The target was ribosomal RNA large subunit methyltransferase H from the FCB group.

Target sequence: MANMQITLVTVGRFKDACYRDAAQNYIKRLQHYVAYDEIEVREERGGKNTRVSDIIEKEGHRLLSALHPDATVVALGPSGKLCRSEILAKRLNHVRVQRKSRLFFLLGGPFGLASRVLSRADWHLSLSPMTFPHELARVILLEQLYRAFTIIRGENYHK

Starting minibinder: MKRLFVNYYPDGDISPEQLELIRKMQDVMVNIDDFEEQKKEFLKLAKEFKRRFPKTGEVKFEFRD

Predicted starting complex, target first:
Amino acid sequence: MANMQITLVTVGRFKDACYRDAAQNYIKRLQHYVAYDEIEVREERGGKNTRVSDIIEKEGHRLLSALHPDATVVALGPSGKLCRSEILAKRLNHVRVQRKSRLFFLLGGPFGLASRVLSRADWHLSLSPMTFPHELARVILLEQLYRAFTIIRGENYHK
Amino acid sequence: MKRLFVNYYPDGDISPEQLELIRKMQDVMVNIDDFEEQKKEFLKLAKEFKRRFPKTGEVKFEFRD
């Protein structure tokens, strides 16, 4: 069975220690199942005359630049498809058994993902029709990845 | 059970040279099944990363049991 790695690429770092600490708890749990790393690319600061579209494009370029050449890429955003935790687990297991060893999750900054990021992604995932702060969305993703592996392994976490 | 954790936030964009080494560390985690060999090769690359890029914002490497 091939080893699998999950890499999360995000725009910026945690600013709120509460979210960072929650994320760390889920990362520790996730790391029992899968090799995991994070790459935090620089957030684009805009001035008074900076268009939001320019921020989105520059952050998108940084996200794409961080990809492994052989990556399977999941874009996180509100335009993605919703799925149940059991379906997420099924999709992760499908990637794992097909020996697609490098799974990247891309999470944009507050303004979202550039269209070229969405075009590169192999699938688009939405966590909810509701809007969350991107730091909370990061915590939710990590919890759902952990939950997905407990489902794959048949463990008594998911009810 | 033994896993790598990397948190990397460089001052500025990640350089191609930094990415090359990060990708090699990622490849070690995928391609090497033996834990002791995996750990040895990862730590070698992590030491090289710190030597080559000593002032690169926040970079943390952990290798957990």

All structures and effects on binding described here were predicted from computer models of the complex, not measured.

The first design combined R3I, V6E and R23V. Binder R3 had hydrogen-bonded to the backbone of target Q31, Y33 and V34, and binder R23 to that of target S65 and L67. Binder V6 had touched target D37 and paired its backbone with E38. The design came out far behind in the prediction. No reliable binding arrangement emerged; lost arginine bonds or a new negative charge beside acidic D37 may have contributed.

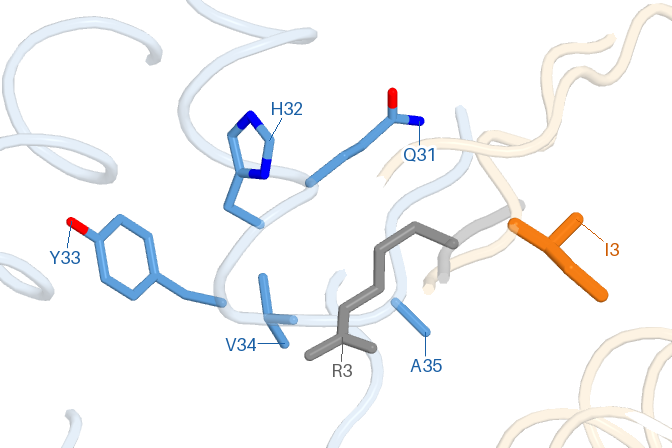
R3I superimposed on the earlier pose near target Q31, H32 and Y33, with the old side chain gray, the new one orange and target residues blue. Throughout, dashed lines are the polar contacts of just the one model drawn; the text goes by what most predictions agree on, which may be fewer bonds.

V6K alone put a lysine where the binder's valine had rested against target D37. Computed binding was essentially unchanged, and the starting sequence remained the current lead. The lysine formed a salt bridge with D37 and paired its backbone with target Y36 instead of E38, so complementary charge brought no evident net gain.

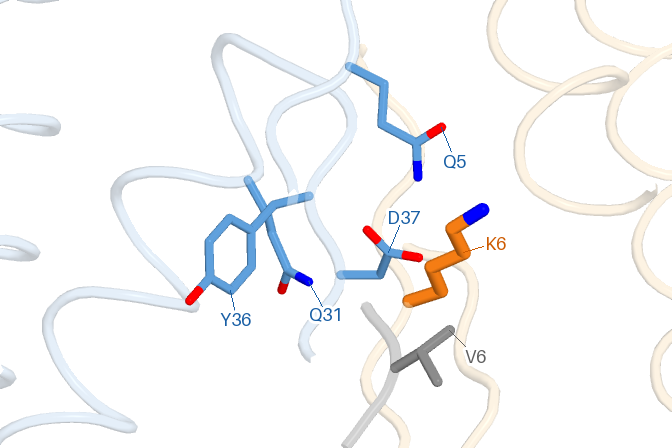
V6K near target Y36 and D37, with the old binder superimposed on the new pose.

F5Y added a hydroxyl to a ring on the binder's first strand that had contacted target I27, Q31, Y36 and E38. The prediction came out about level, and the mutation was not kept. Tyrosine hydrogen-bonded to target Q24 but left Y36 and E38, while binder E58 lost its salt bridge to target R13. These changes may have cancelled out.

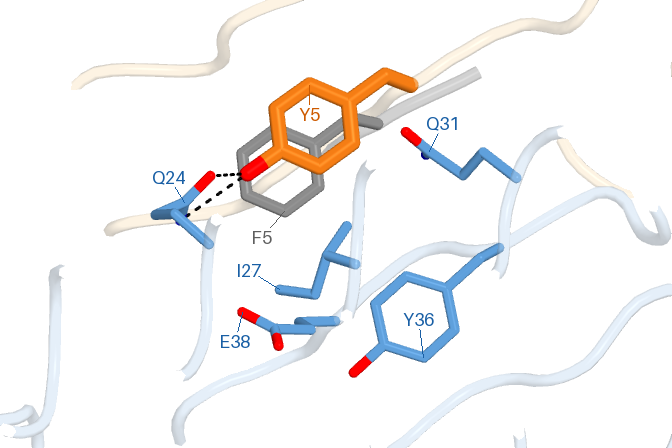
F5Y among target Q24, I27 and Q31.

The next design carried F5S, Y9V and K55E. Besides removing the same ring, it shortened binder Y9, which had lain against target G12, R13 and E40, and reversed the charge of a loop residue with no steady target contact. It was predicted to bind worse. Its placement was uncertain, though serine plausibly offered too little nonpolar surface to cover target I27.

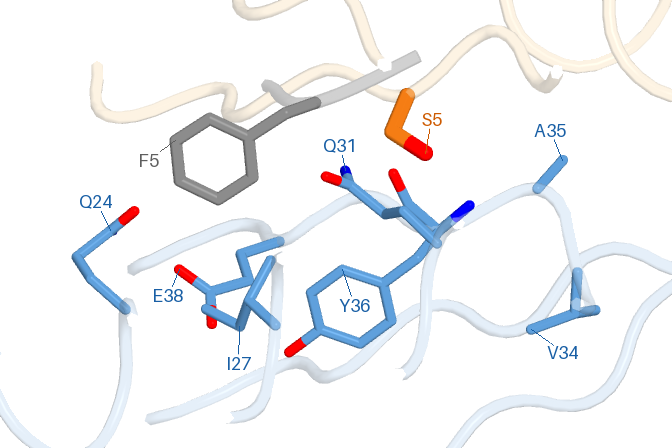
F5S overlaid on the earlier pose near target I27, Q31 and Y36.

V6K returned alongside Q26H and V30D in the binder's helix. Q26 had touched target Q5 and hydrogen-bonded to D37, also the neighbor of binder V6; V30 had contacted target R102 and bonded through its backbone to N3. Computed binding fell sharply. No dependable complex was obtained, but the earlier tolerance of V6K cast suspicion on the helix mutations.

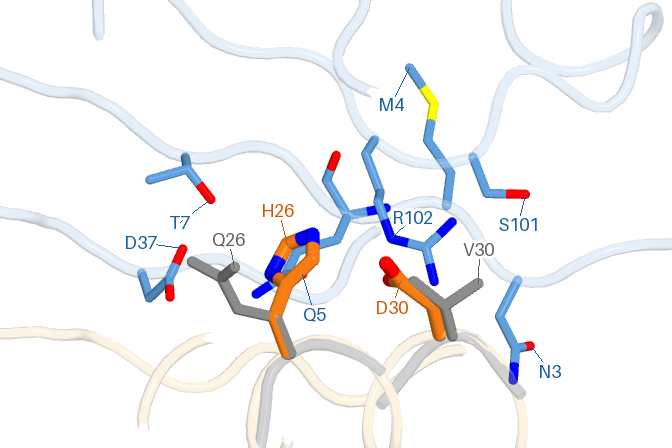
Q26H and V30D overlaid on the earlier pose near target N3, Q5, D37 and R102.

Q26N and E58D each shortened a binder side chain by one carbon, the first facing target Q5 and D37, the second salt-bridged to target R13. The pair underperformed badly in silico. The binder could not be placed with confidence. Since the R13 bridge had disappeared harmlessly with F5Y, insufficient reach at position 26 seemed the likelier cause.

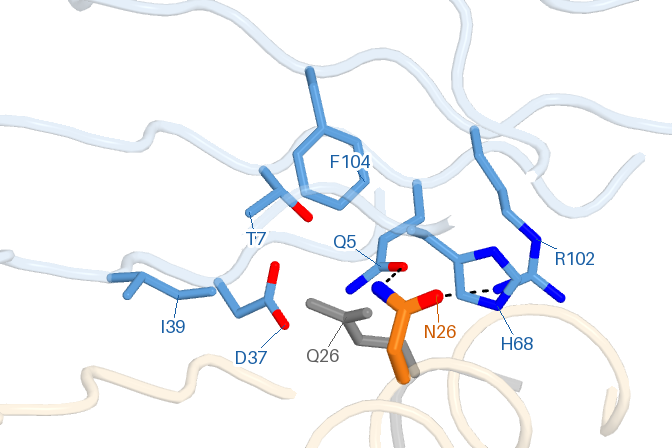
Q26N near target Q5, T7 and D37.

Q26H was then made alone, exchanging the amide that bonded to target D37 for an imidazole ring. This design was predicted to bind far worse. It gave no trustworthy geometry, but showed that the mutation sufficed for a large loss. Histidine can form hydrogen bonds, yet probably could not position them as the flexible glutamine had.

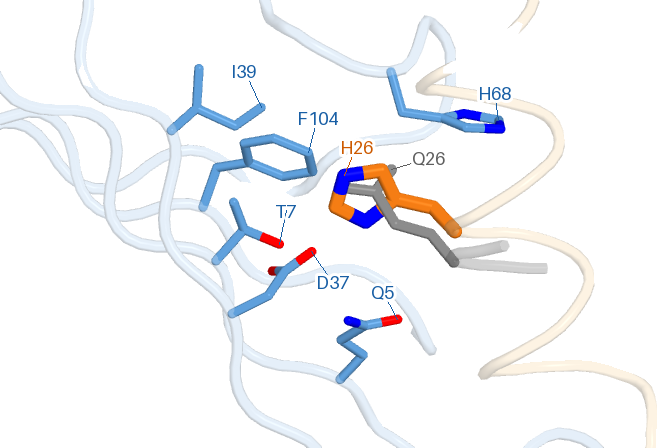
Q26H beside target Q5, D37 and I39.

Q26Y placed a larger ring at the same helix position, opposite target Q5 and D37. Computed binding dropped steeply, leaving the current lead unchanged. With no settled pose, the reason remained an inference: the site appeared to need both the length and the slender polar tip of glutamine.

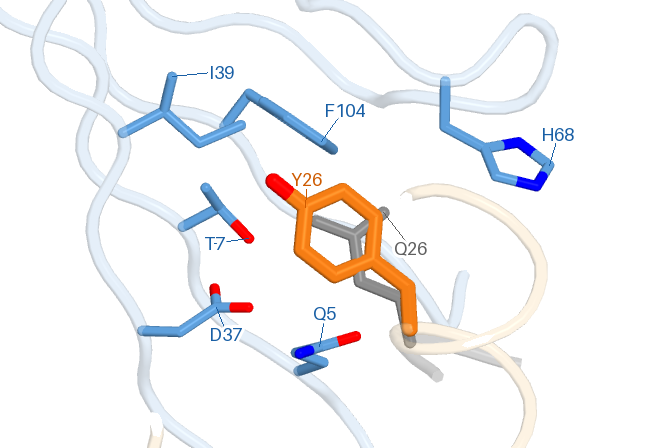
Q26Y near target Q5, D37 and F104.

R3G, Y9V and R64Y were combined next. They removed the binder arginine that reached the target backbone around Q31 to V34, trimmed the tyrosine over target G12, R13 and E40, and replaced a second-strand arginine bonded to target Q31. The design roughly tied in the prediction and was set aside. Binder G3 only grazed Q31, V9 touched target R13, and Y64 met target H32. A new backbone bond from binder L4 to target Y36 may have helped offset the losses, which included binder E58's salt bridge.

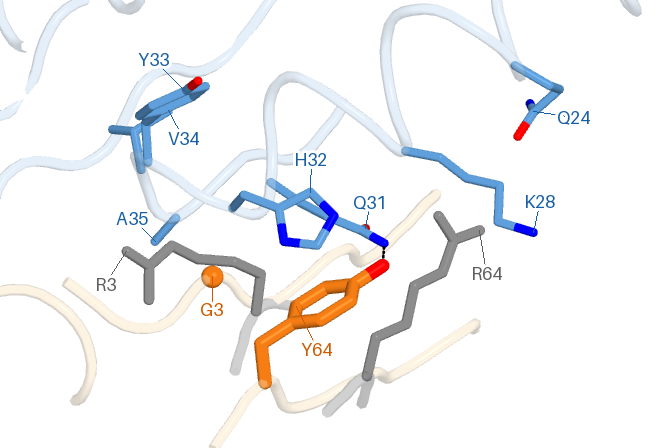
R3G and R64Y near target K28, Q31 and H32.

Another design joined R64Y to Y9K and D13A. Binder R64 had bonded to target Q31, Y9 had lain beside target R13 and E40, and loop residue D13 had formed salt bridges with target R42 and R62. It fell far behind the current lead in silico. No clear binding mode was found. Losing those bridges, or bringing lysine near the positive R13, could have been responsible.

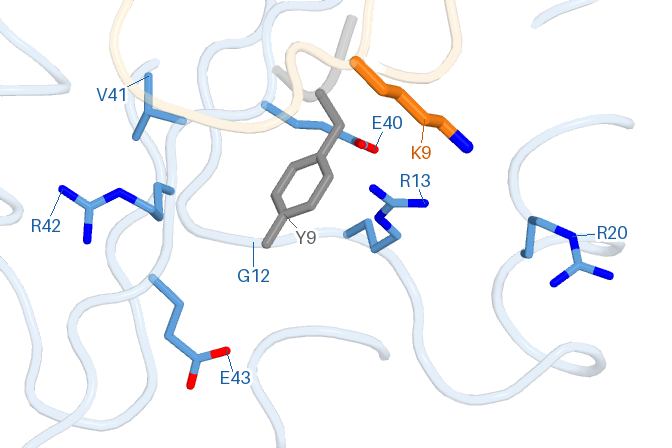
Y9K overlaid on the earlier pose near target G12, R13 and E40.

F5L and R23W changed the binder's ring over target I27, Q31, Y36 and E38, and the helix arginine that bonded to the backbone of target S65 and L67. The design was predicted to bind better and became the current lead. Leucine retained only the Q31 contact, while tryptophan spread across target A66, L67, H68 and P69 and hydrogen-bonded to the A66 backbone. The broad indole probably suited this surface, although neither mutation was tested alone.

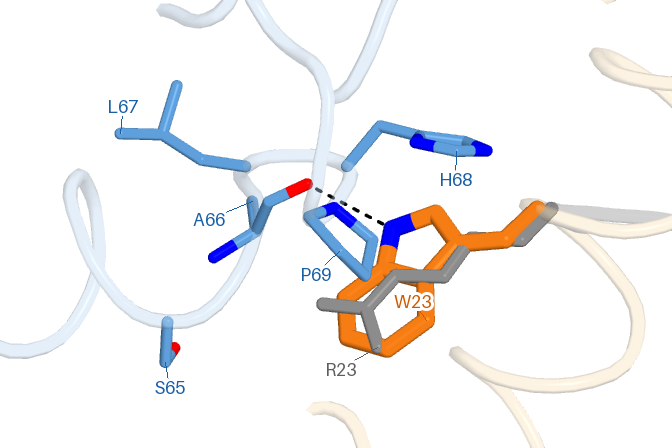
R23W beside target A66, L67, H68 and P69.

On this background, R64Y alone replaced a binder arginine that now lay against the like-charged target K28. Computed binding went up, and the mutation was kept. Tyrosine stayed against K28 and hydrogen-bonded to target Q31, while binder L5 gained contact with target I27 and K28. Relief of repulsion and closer packing apparently outweighed losses elsewhere, including binder W23's bond to target A66 and binder D13's bridge to target R42.

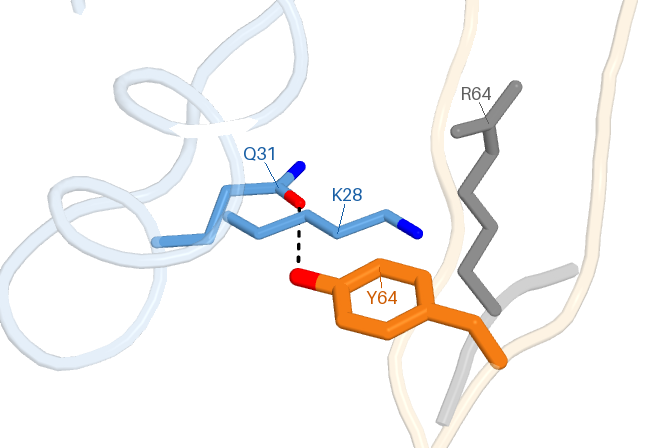
R64Y near target K28 and Q31, with the old binder superimposed on the new pose.

P10I replaced a proline in the binder's first strand that had touched target I39. The design came out ahead in the prediction and took over as the current lead. Isoleucine made backbone hydrogen bonds with target E40 and R42, and binder E62 gained a salt bridge to target K28. Proline has no backbone NH to donate, so replacing it probably let the pairing between binder and target strands extend.

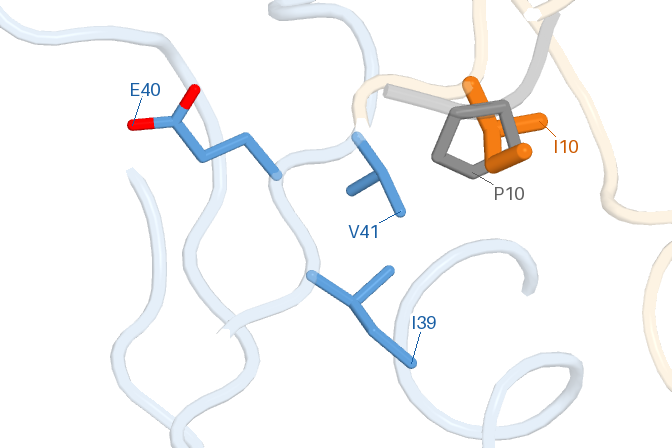
P10I alongside target I39, E40 and V41.

N7T, I14P and V30A followed together. Binder N7 had hydrogen-bonded to target E38 and E40, loop residue I14 had rested on target S65 and A66, and V30 had touched target A2 and Q5. This design outperformed the current lead in silico and replaced it. Threonine lay against E38 and E40 without those bonds, proline additionally reached target R62, and alanine kept only Q5. Proline may have stiffened the loop in a useful shape, but the contributions could not be separated.

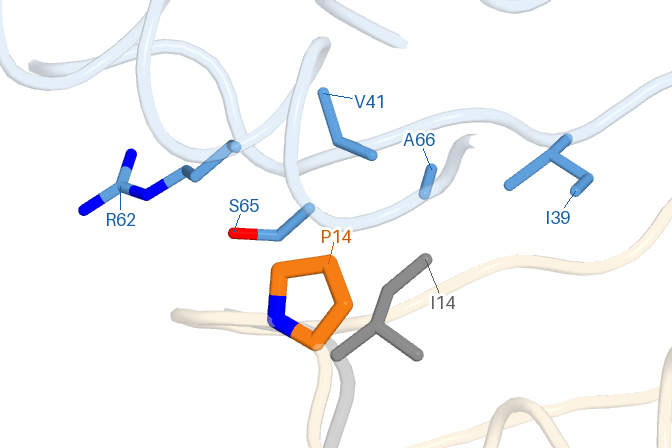
I14P near target R62, S65 and A66.

The next design carried L5F, D27V and E58K. Binder L5 had contacted target Q24 and I27, while D27 and E58 had formed salt bridges with target R102 and R13, respectively. Computed binding hardly moved, and none of the mutations was retained. Phenylalanine covered target I27, Y36 and E38, valine only brushed target Q5 and R102, and lysine found no steady partner. Either the broader ring compensated, or the bridges had contributed little.

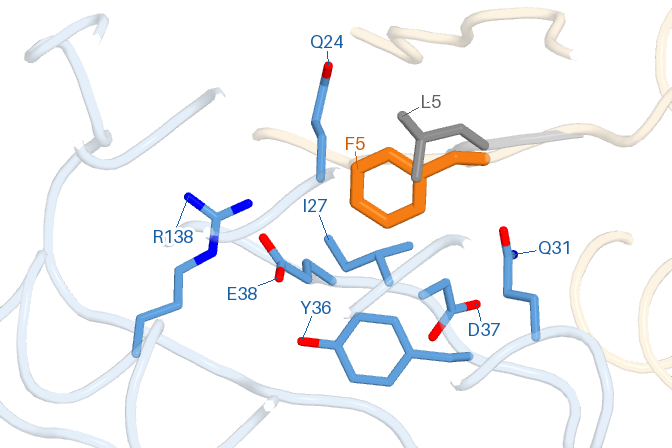
L5F among target I27, Y36 and E38.

R3G, L4Y and Y9V all altered the binder's first strand. R3 had contacted target Q31 and H32, L4 had bonded through its backbone to Q31, and Y9 had lain over target R13 and E40. Predicted binding improved, and all three were carried forward. Glycine made no steady contact, Y4 preserved the backbone bond, and valine touched only E40, while binder M1 settled against Q31 and H32. These contacts did not readily explain the gain.

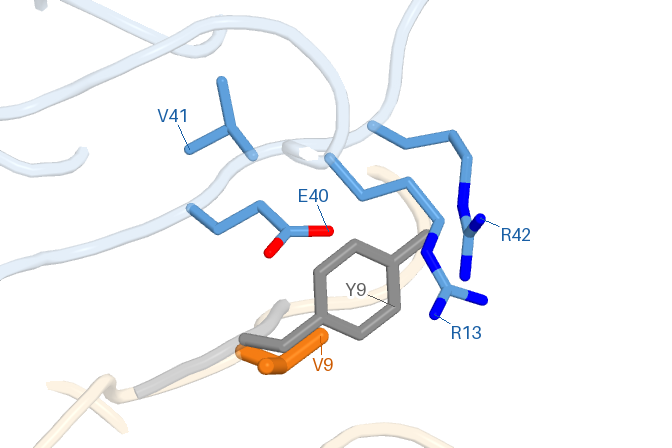
Y9V near target R13, E40 and R42.

Y64D substituted aspartate for the binder tyrosine that leaned on target K28 and Q31 and hydrogen-bonded to the latter. The design came out behind in the prediction and was dropped. Aspartate made no lasting contact despite the positive charge on K28, and binder L5 lost touch with target Q24 and K28. The ring's reach and surface seemed to matter more here than an opposite charge.

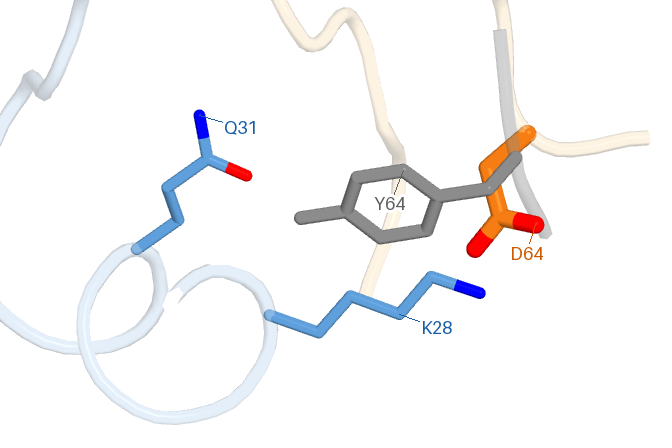
Y64D beside target K28 and Q31.

N31I made a binder helix residue hydrophobic where it had touched target A2. The prediction was about the same, so asparagine stayed. Isoleucine had no persistent target contact, suggesting that this touch near the target's N-terminus added little.

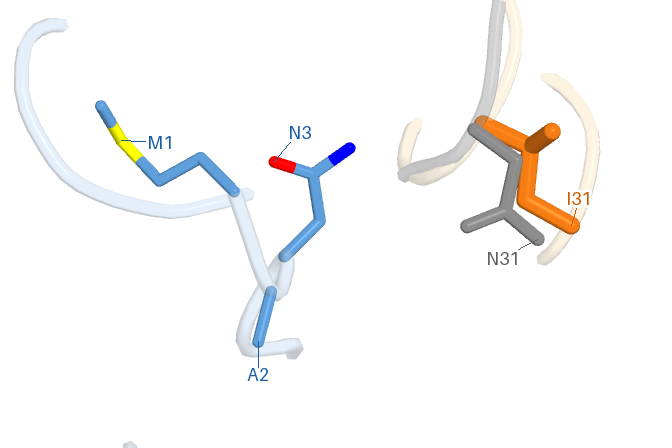
N31I near target M1, A2 and N3.

The best design overall carried R3G, L4Y, F5L, N7T, Y9V, P10I, I14P, R23W, V30A and R64Y. It was predicted to bind far better than the starting minibinder, with a confidently modelled interface.

Final sequence: MKGYLVTYVIDGDPSPEQLELIWKMQDVMANIDDFEEQKKEFLKLAKEFKRRFPKTGEVKFEFYD

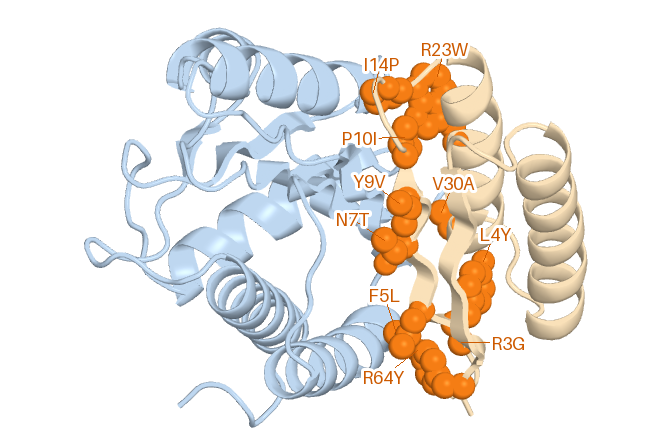
The whole final complex, with the target pale blue, the binder pale orange and side chains that differ from the start shown as orange spheres.

The predictions favored a binder whose first strand paired with the target's strand at E38 and E40, through the backbone of binder positions 6, 8 and 10. Position 10 did better with isoleucine, which has a backbone NH, than with proline. On the binder's helix, the clearest preference was for glutamine at 26, which finally hydrogen-bonded to target Q5, T7 and D37. Tyrosine was favored at binder position 64, against target K28 and Q31.

Other preferences rested on combined mutations: tryptophan at binder position 23 over target L67 to P69, a sizeable nonpolar side chain at 5 against target I27, and aspartate at 13 and proline at 14 beside target R62. Large side chains at binder positions 3 and 9 were dispensable, and an added salt bridge was no guarantee of better computed binding. The predictions argued against histidine, tyrosine and probably asparagine at binder position 26, against proline interrupting the paired strand, and against arginine or aspartate in place of the ring at 64.